An exposed β-strand edge poses a double chemical problem: its backbone needs hydrogen-bond partners, while the nonpolar side chains beside it need cover from water. The site on this target, a polymer-forming cytoskeletal protein from an Erysipelotrichia bacterium, presented both demands to an 88-residue minibinder.

Target sequence: MKEKDLFQSVNFESPFQSDNRRVLNNDDELTIIGSSTVIEGQENSKVICGGNIEIMGYIKGLVDVAGSADIYGTVDGLVNAEQLTAEKGSKINGDINCRANLSINGSDVVGNIKAKNAYVNANIKGNIESTNDLKIAGGSVIEGNITTGSISIESGAVIVGNLAVVKK

Starting binder: SNEKLLKVANILLLNMIEVAEKKSGEDEDFRIRVRKIERDGRKVVEIRAFVEDEDGEEEIGYVTIDSDDGIDEEFVEEIEEFFKKLKR

In silico complex, binder last:
Amino acid sequence: MKEKDLFQSVNFESPFQSDNRRVLNNDDELTIIGSSTVIEGQENSKVICGGNIEIMGYIKGLVDVAGSADIYGTVDGLVNAEQLTAEKGSKINGDINCRANLSINGSDVVGNIKAKNAYVNANIKGNIESTNDLKIAGGSVIEGNITTGSISIESGAVIVGNLAVVKK
Amino acid sequence: SNEKLLKVANILLLNMIEVAEKKSGEDEDFRIRVRKIERDGRKVVEIRAFVEDEDGEEEIGYVTIDSDDGIDEEFVEEIEEFFKKLKR
Repeated sequence: MKEKDLFQSVNFESPFQSDNRRVLNNDDELTIIGSSTVIEGQENSKVICGGNIEIMGYIKGLVDVAGSADIYGTVDGLVNAEQLTAEKGSKINGDINCRANLSINGSDVVGNIKAKNAYVNANIKGNIESTNDLKIAGGSVIEGNITTGSISIESGAVIVGNLAVVKK
Repeated sequence: SNEKLLKVANILLLNMIEVAEKKSGEDEDFRIRVRKIERDGRKVVEIRAFVEDEDGEEEIGYVTIDSDDGIDEEFVEEIEEFFKKLKR
């Protein structure tokens, strides 16, 4: 509770802030899921992080992060984050909802991706929606539909599906 | 093989995006449709480009590559020269 008082200059007028409401000030708290850690819940299990997280182990379930998620391990399920980096060798089987910047760096992703700005250096099976910018590195293979405000594709990248560039 | 087909498809995709961006206005959207089809044991890549204007969506061009057997350096050079002229 007291760490969350970093917003003393912020007006907390509404009594209707939900229990599930994301903490606005993503304090500098960091949670580390070590490489030997396995979190495997039953259906509808959630991992909720009010700060930043590094995932080196395995998580099955919904991962809801208020701040940044840095993924080295494997996530089977939906990942929500403000910022997300999927590091080389990581694997994500499920959808990614990133509210700001997404970077996928040599990982495997099967699922749909949403972000504002996305950098993809990976093989993706699923749709990508990047409301502002999408950069696709060479060697990437995207099978699915892409919608973005701006696209940059390096030589050697492969896209199969519809690409829509919506400039508004 | 499959690698040659995909490499040429990438070259065509990049060039078609540049053409579509040039032919679209500042506020106009464009779309590129890339389909991979297997036909008579041969792999075919079709790339179509569309620009959206006041009258709706207009196809501004397409290419089809139905095999990598005839793909060589001369063919790639012809494609690049064609698009170089289109981008002027």

All structures and effects on binding were computed, not measured. Initially, the binder's first strand paired with target Gly161, Leu163 and Val165, its first helix covered Ile153, Val158 and Ile159, and the intervening loop met Lys167. Throughout, residues numbered above 88 are the target's and the rest are the binder's. Each trial modified the best design so far, termed the reference.

## Trial 1

The binder carrying Asp29→Ile and Arg31→Trp was predicted to underperform the reference. Loop residue Asp29 had lain against Val166 and hydrogen-bonded to the Lys167 backbone, while strand residue Arg31 covered Ala164. The variant could not be placed reliably. Isoleucine's side chain cannot hydrogen-bond and tryptophan is bulky, so either could have been responsible.

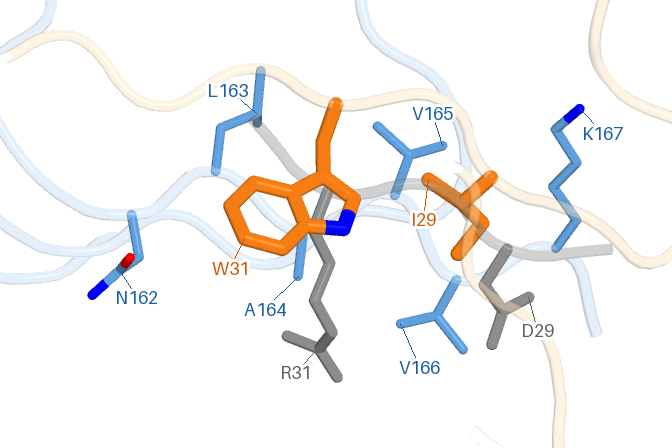
Asp29→Ile and Arg31→Trp on the earlier pose near Ala164–Lys167, with old side chains gray, new ones orange and target residues blue. Only one of the repeated predictions is pictured each time, with dashes for its possible hydrogen bonds; the text counts only contacts that most of the models share.

## Trial 2

The Leu14→Ile, Ile47→Leu variant's predicted affinity increased. Helix position 14 still met Ile153, and neighbouring Leu13 now reached it too; position 47, in the second strand, remained without steady target contact. Altered branching may have settled the helix against this nonpolar patch, though neither mutation was isolated. Both were retained.

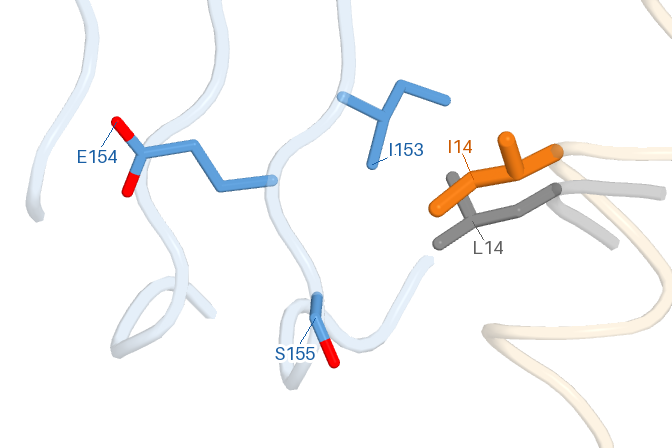
Leu14→Ile beside target Ile153, Glu154 and Ser155.

## Trial 3

Relative to the reference, the Glu21→Gln, Glu28→Leu, Asp29→Met variant was expected to bind far worse. Both glutamates had only grazed Lys167, whereas Asp29 held its backbone. No dependable binding mode emerged, possibly because three negative charges near that lysine had been removed.

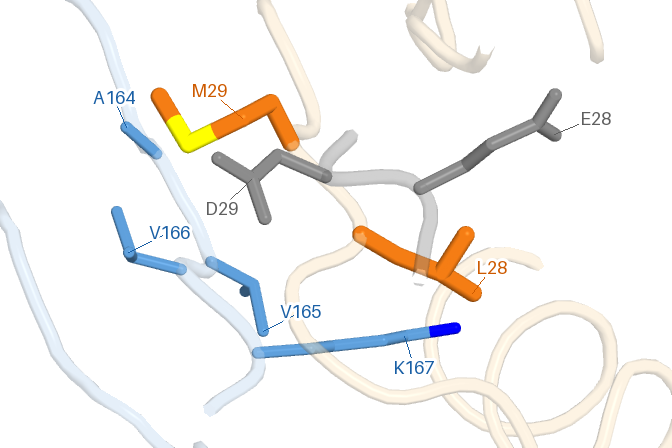
Asp29→Met and Glu28→Leu on the earlier pose, near target Val166 and Lys167.

## Trial 4

For Leu6→Lys with Glu28→Asp, modelled binding deteriorated sharply. Helix residue Leu6 had rested on Val158, while Glu28 was peripheral, and the variant's placement was uncertain. Putting a charge against valine seemed the likelier cost, although the shortened loop side chain could have contributed.

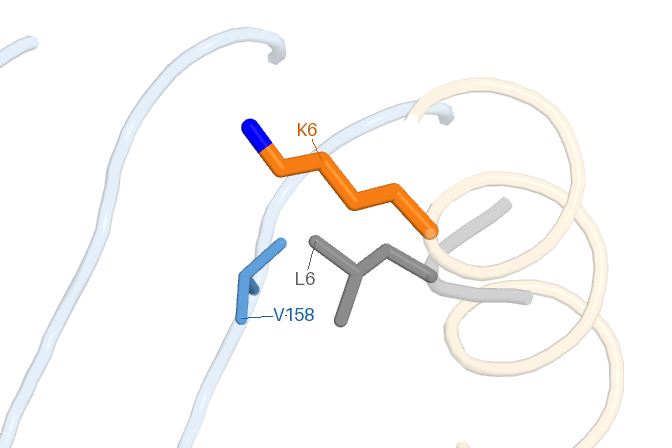
Leu6→Lys beside target Val158.

## Trial 5

With Ile17→Val and Ser24→Thr, the predicted interaction was severely undermined. Helix residue Ile17 had contacted Ile151 and Leu163, and loop residue Ser24 had hydrogen-bonded to Lys167. No convincing complex formed. Threonine keeps a hydroxyl, but its added methyl might have distorted the loop; this trial could not separate that effect from the smaller valine's.

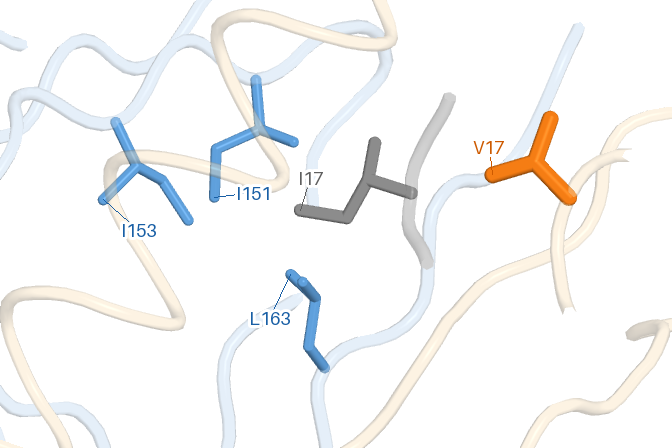
Ile17→Val on the earlier pose, facing target Ile151, Ile153 and Leu163.

## Trial 6

The binder bearing Glu26→Met and Asp29→Glu fell far below the reference in predicted binding. Glu26 had merely brushed Lys167, while Asp29 engaged both Val166 and Lys167. The new geometry was unresolved. Keeping the charge at position 29 did not suffice, suggesting that aspartate's length, the acid at position 26, or both mattered.

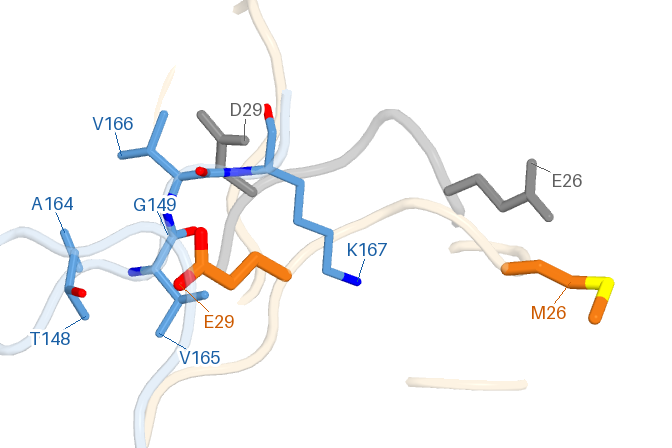
Asp29→Glu and Glu26→Met on the earlier pose, near target Thr148, Val166 and Lys167.

## Trial 7

The Asn10→His, Ile14→Leu variant's computed affinity decreased greatly. From the helix, Asn10 had hydrogen-bonded to the backbone of Glu154, Gly156 and Ala157, while Ile14 met Ile153. The variant lacked a trustworthy orientation. Since the starting interface had accommodated Leu14, suspicion fell on histidine, whose ring probably could not reproduce the amide's bonding geometry.

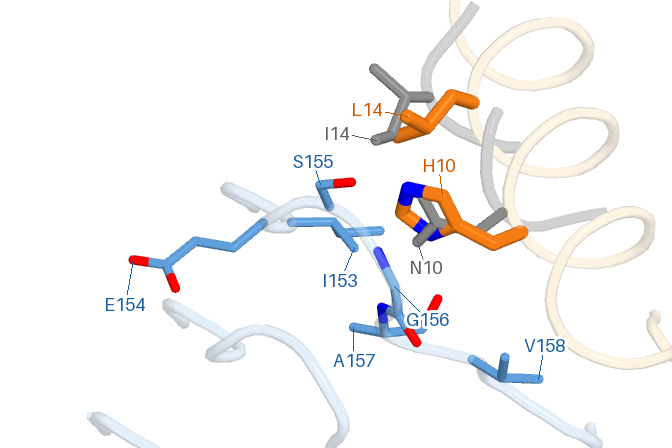
Asn10→His and Ile14→Leu alongside target Ile153–Val158.

## Trial 8

Compared with the reference, Ser24→Phe was predicted to bind much worse. This lone mutation removed the hydroxyl available to Lys167, and no reliable complex remained. The lost hydrogen bond, crowding by the aromatic ring, or both could explain the result.

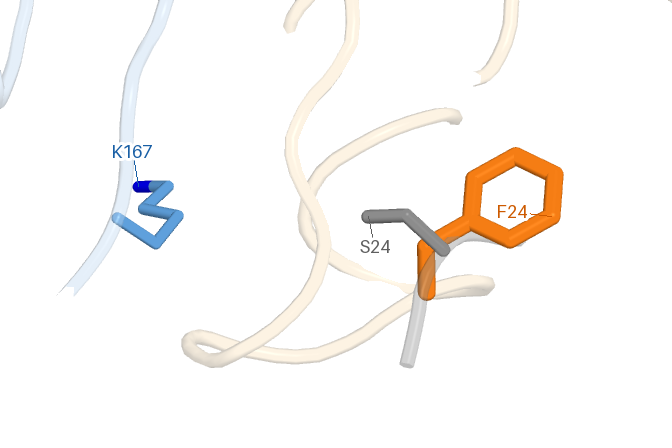
Ser24→Phe beside target Lys167.

## Trial 9

For Arg33→Asn, predicted binding improved. In the pairing strand, arginine had leaned on Asn162, whereas asparagine only skimmed Gly161 and Asn162. The reduced contact did not explain the gain, though a long, flexible cation was evidently unnecessary here. Asn33 joined the reference.

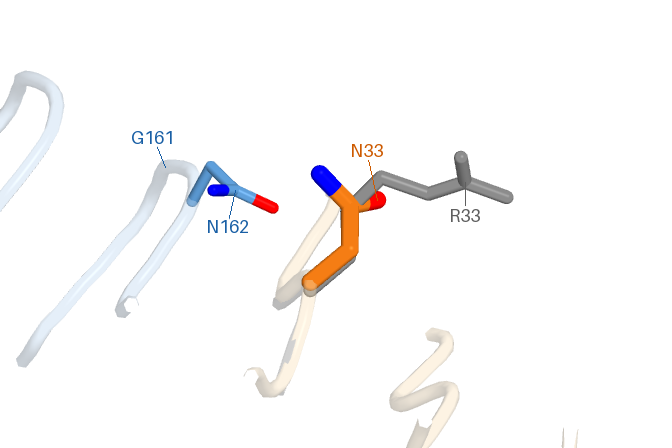
Arg33→Asn beside target Gly161 and Asn162.

## Trial 10

Owing to Glu28→Trp and Phe30→Leu, the modelled interaction was greatly weakened. Phe30 had paired with the Val165 backbone and nestled against Val165 and Lys167; Glu28 had scarcely reached the lysine. The variant's position was indeterminate. Leucine can retain backbone pairing but lacks the broad ring, while tryptophan replaced a loop charge with bulk; either might have been costly.

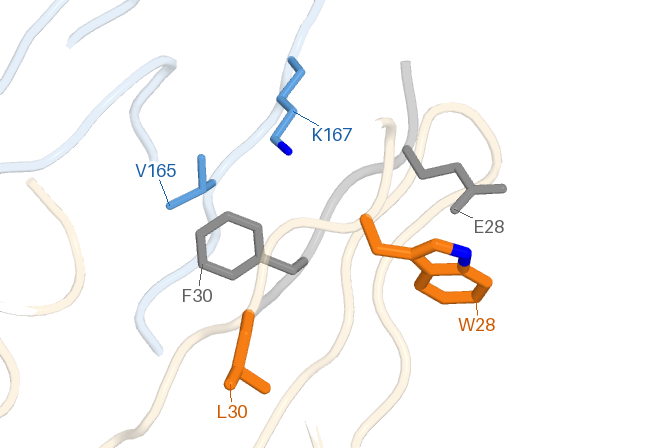
Phe30→Leu and Glu28→Trp on the earlier pose, near target Val165 and Lys167.

## Trial 11

Against the reference, Gly25→Arg with Asp29→Tyr was expected to bind far more weakly. Gly25 had lightly touched Lys167, whose backbone Asp29 bonded, and no credible arrangement replaced theirs. Lost glycine flexibility, a positive charge near lysine and removal of the aspartate were all plausible causes.

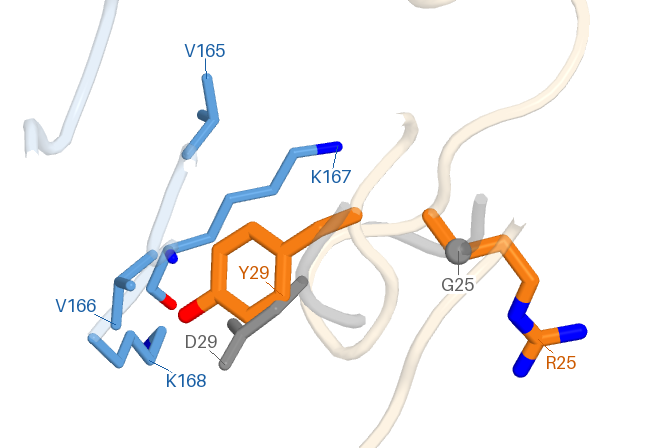
Asp29→Tyr and Gly25→Arg on the earlier pose, beside target Val165–Lys168.

## Trial 12

The Leu12→Val, Ile17→Val variant's predicted affinity rose. Helix position 12 had no persistent target contact in either form. Ile17 had pressed against Ile151, Ile153 and Leu163, which valine only just reached, so the contacts left the gain unexplained. Both mutations were kept. This tolerance of Val17 suggested that Thr24 had been the liability in trial 5.

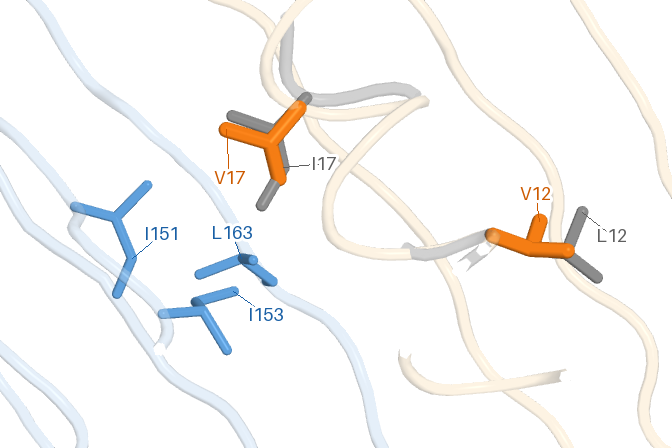
Ile17→Val and Leu12→Val with target Ile151, Ile153 and Leu163.

## Trial 13

The binder carrying Glu26→Asp, Ala49→Leu and Gly61→Val was predicted to underperform the reference by a wide margin. Glu26 had marginal contact with Lys167, and positions 49 and 61, in the second and third strands, had no stable target contact. The complex became ill-defined, perhaps because added bulk disturbed the binder's own packing.

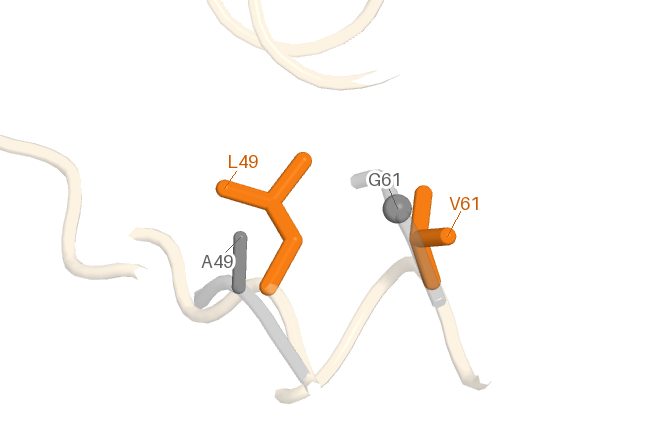
Gly61→Val and Ala49→Leu on the earlier pose, with no target residue close enough to draw.

## Trial 14

The Glu26→Asp, Lys43→Leu, Gly61→Val variant's computed affinity increased. Asp26 still grazed Lys167, and strand positions 43 and 61 made no lasting target contact. Elsewhere, Val17 settled against Ile151, while Gly25 lost a backbone hydrogen bond to Lys167, suggesting an indirect adjustment. All three mutations were retained. Because two were shared with trial 13, Ala49→Leu became the likeliest cause of that decline.

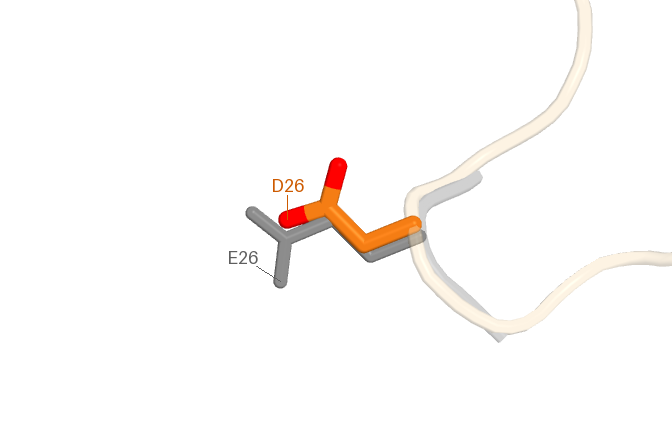
Glu26→Asp, with no target residue close enough to draw.

## Trial 15

Relative to the reference, Asn10→Lys with Asn33→Lys was predicted to bind far worse. Asn10 had fitted against Ser155 and Gly156 and bonded to that loop's backbone, whereas Asn33 made only glancing contact. The binder adopted a different pose in which neither lysine steadily engaged the target. Losing the Asn10 amide was the more probable cause, consistent with trial 7.

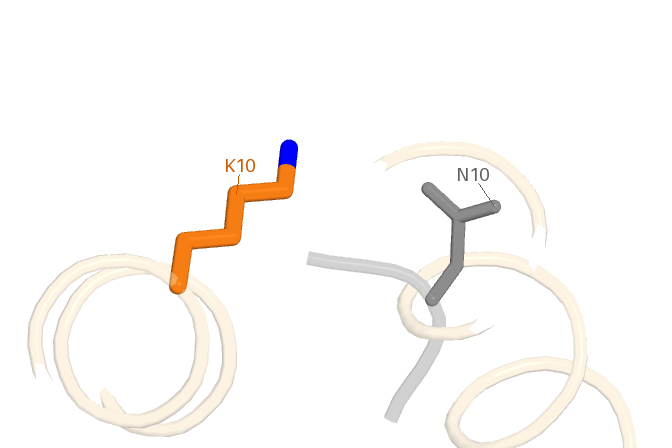
Asn10→Lys with the old binder laid onto the new pose and no target residue close enough to draw.

## The resulting design

The best design came from trial 14 and was predicted to bind far better than the start, through a confidently modelled interface. It combined Leu12→Val, Leu14→Ile, Ile17→Val, Glu26→Asp, Arg33→Asn, Lys43→Leu, Ile47→Leu and Gly61→Val.

Final binder: SNEKLLKVANIVLINMVEVAEKKSGDDEDFRINVRKIERDGRLVVELRAFVEDEDGEEEIVYVTIDSDDGIDEEFVEEIEEFFKKLKR

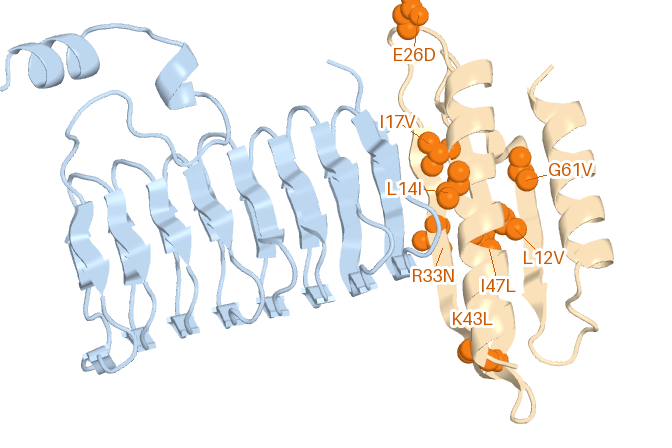
The final complex, with the target pale blue, the binder pale orange and mutated side chains as orange spheres.

The predictions favored a binder that paired with the target's edge through the backbones of Phe30, Ile32 and Val34, flanked by Arg31 on Asn162 and Ala164, and Lys36 on Val160. Aliphatic helix residues at positions 6, 13, 14 and 17 covered Val158, Ile159, Ile153 and Ile151. Compact polar side chains suited the target's loops: Asn10 bonded to the backbone around Gly156, while Ser24 and Asp29 held Lys167, which also formed a salt bridge with Glu21. Asparagine was preferred to arginine at position 33.

The predictions disfavored phenylalanine at position 24 and every variant replacing Asn10 or Asp29. Those replacements always accompanied other mutations, as did charge at position 6, loss of the ring at 30 and bulk at 49, so each remained a probable liability. Gains came mostly from modest aliphatic reshaping and peripheral changes that left Asn10, Ser24, Asp29 and the strand pairing intact.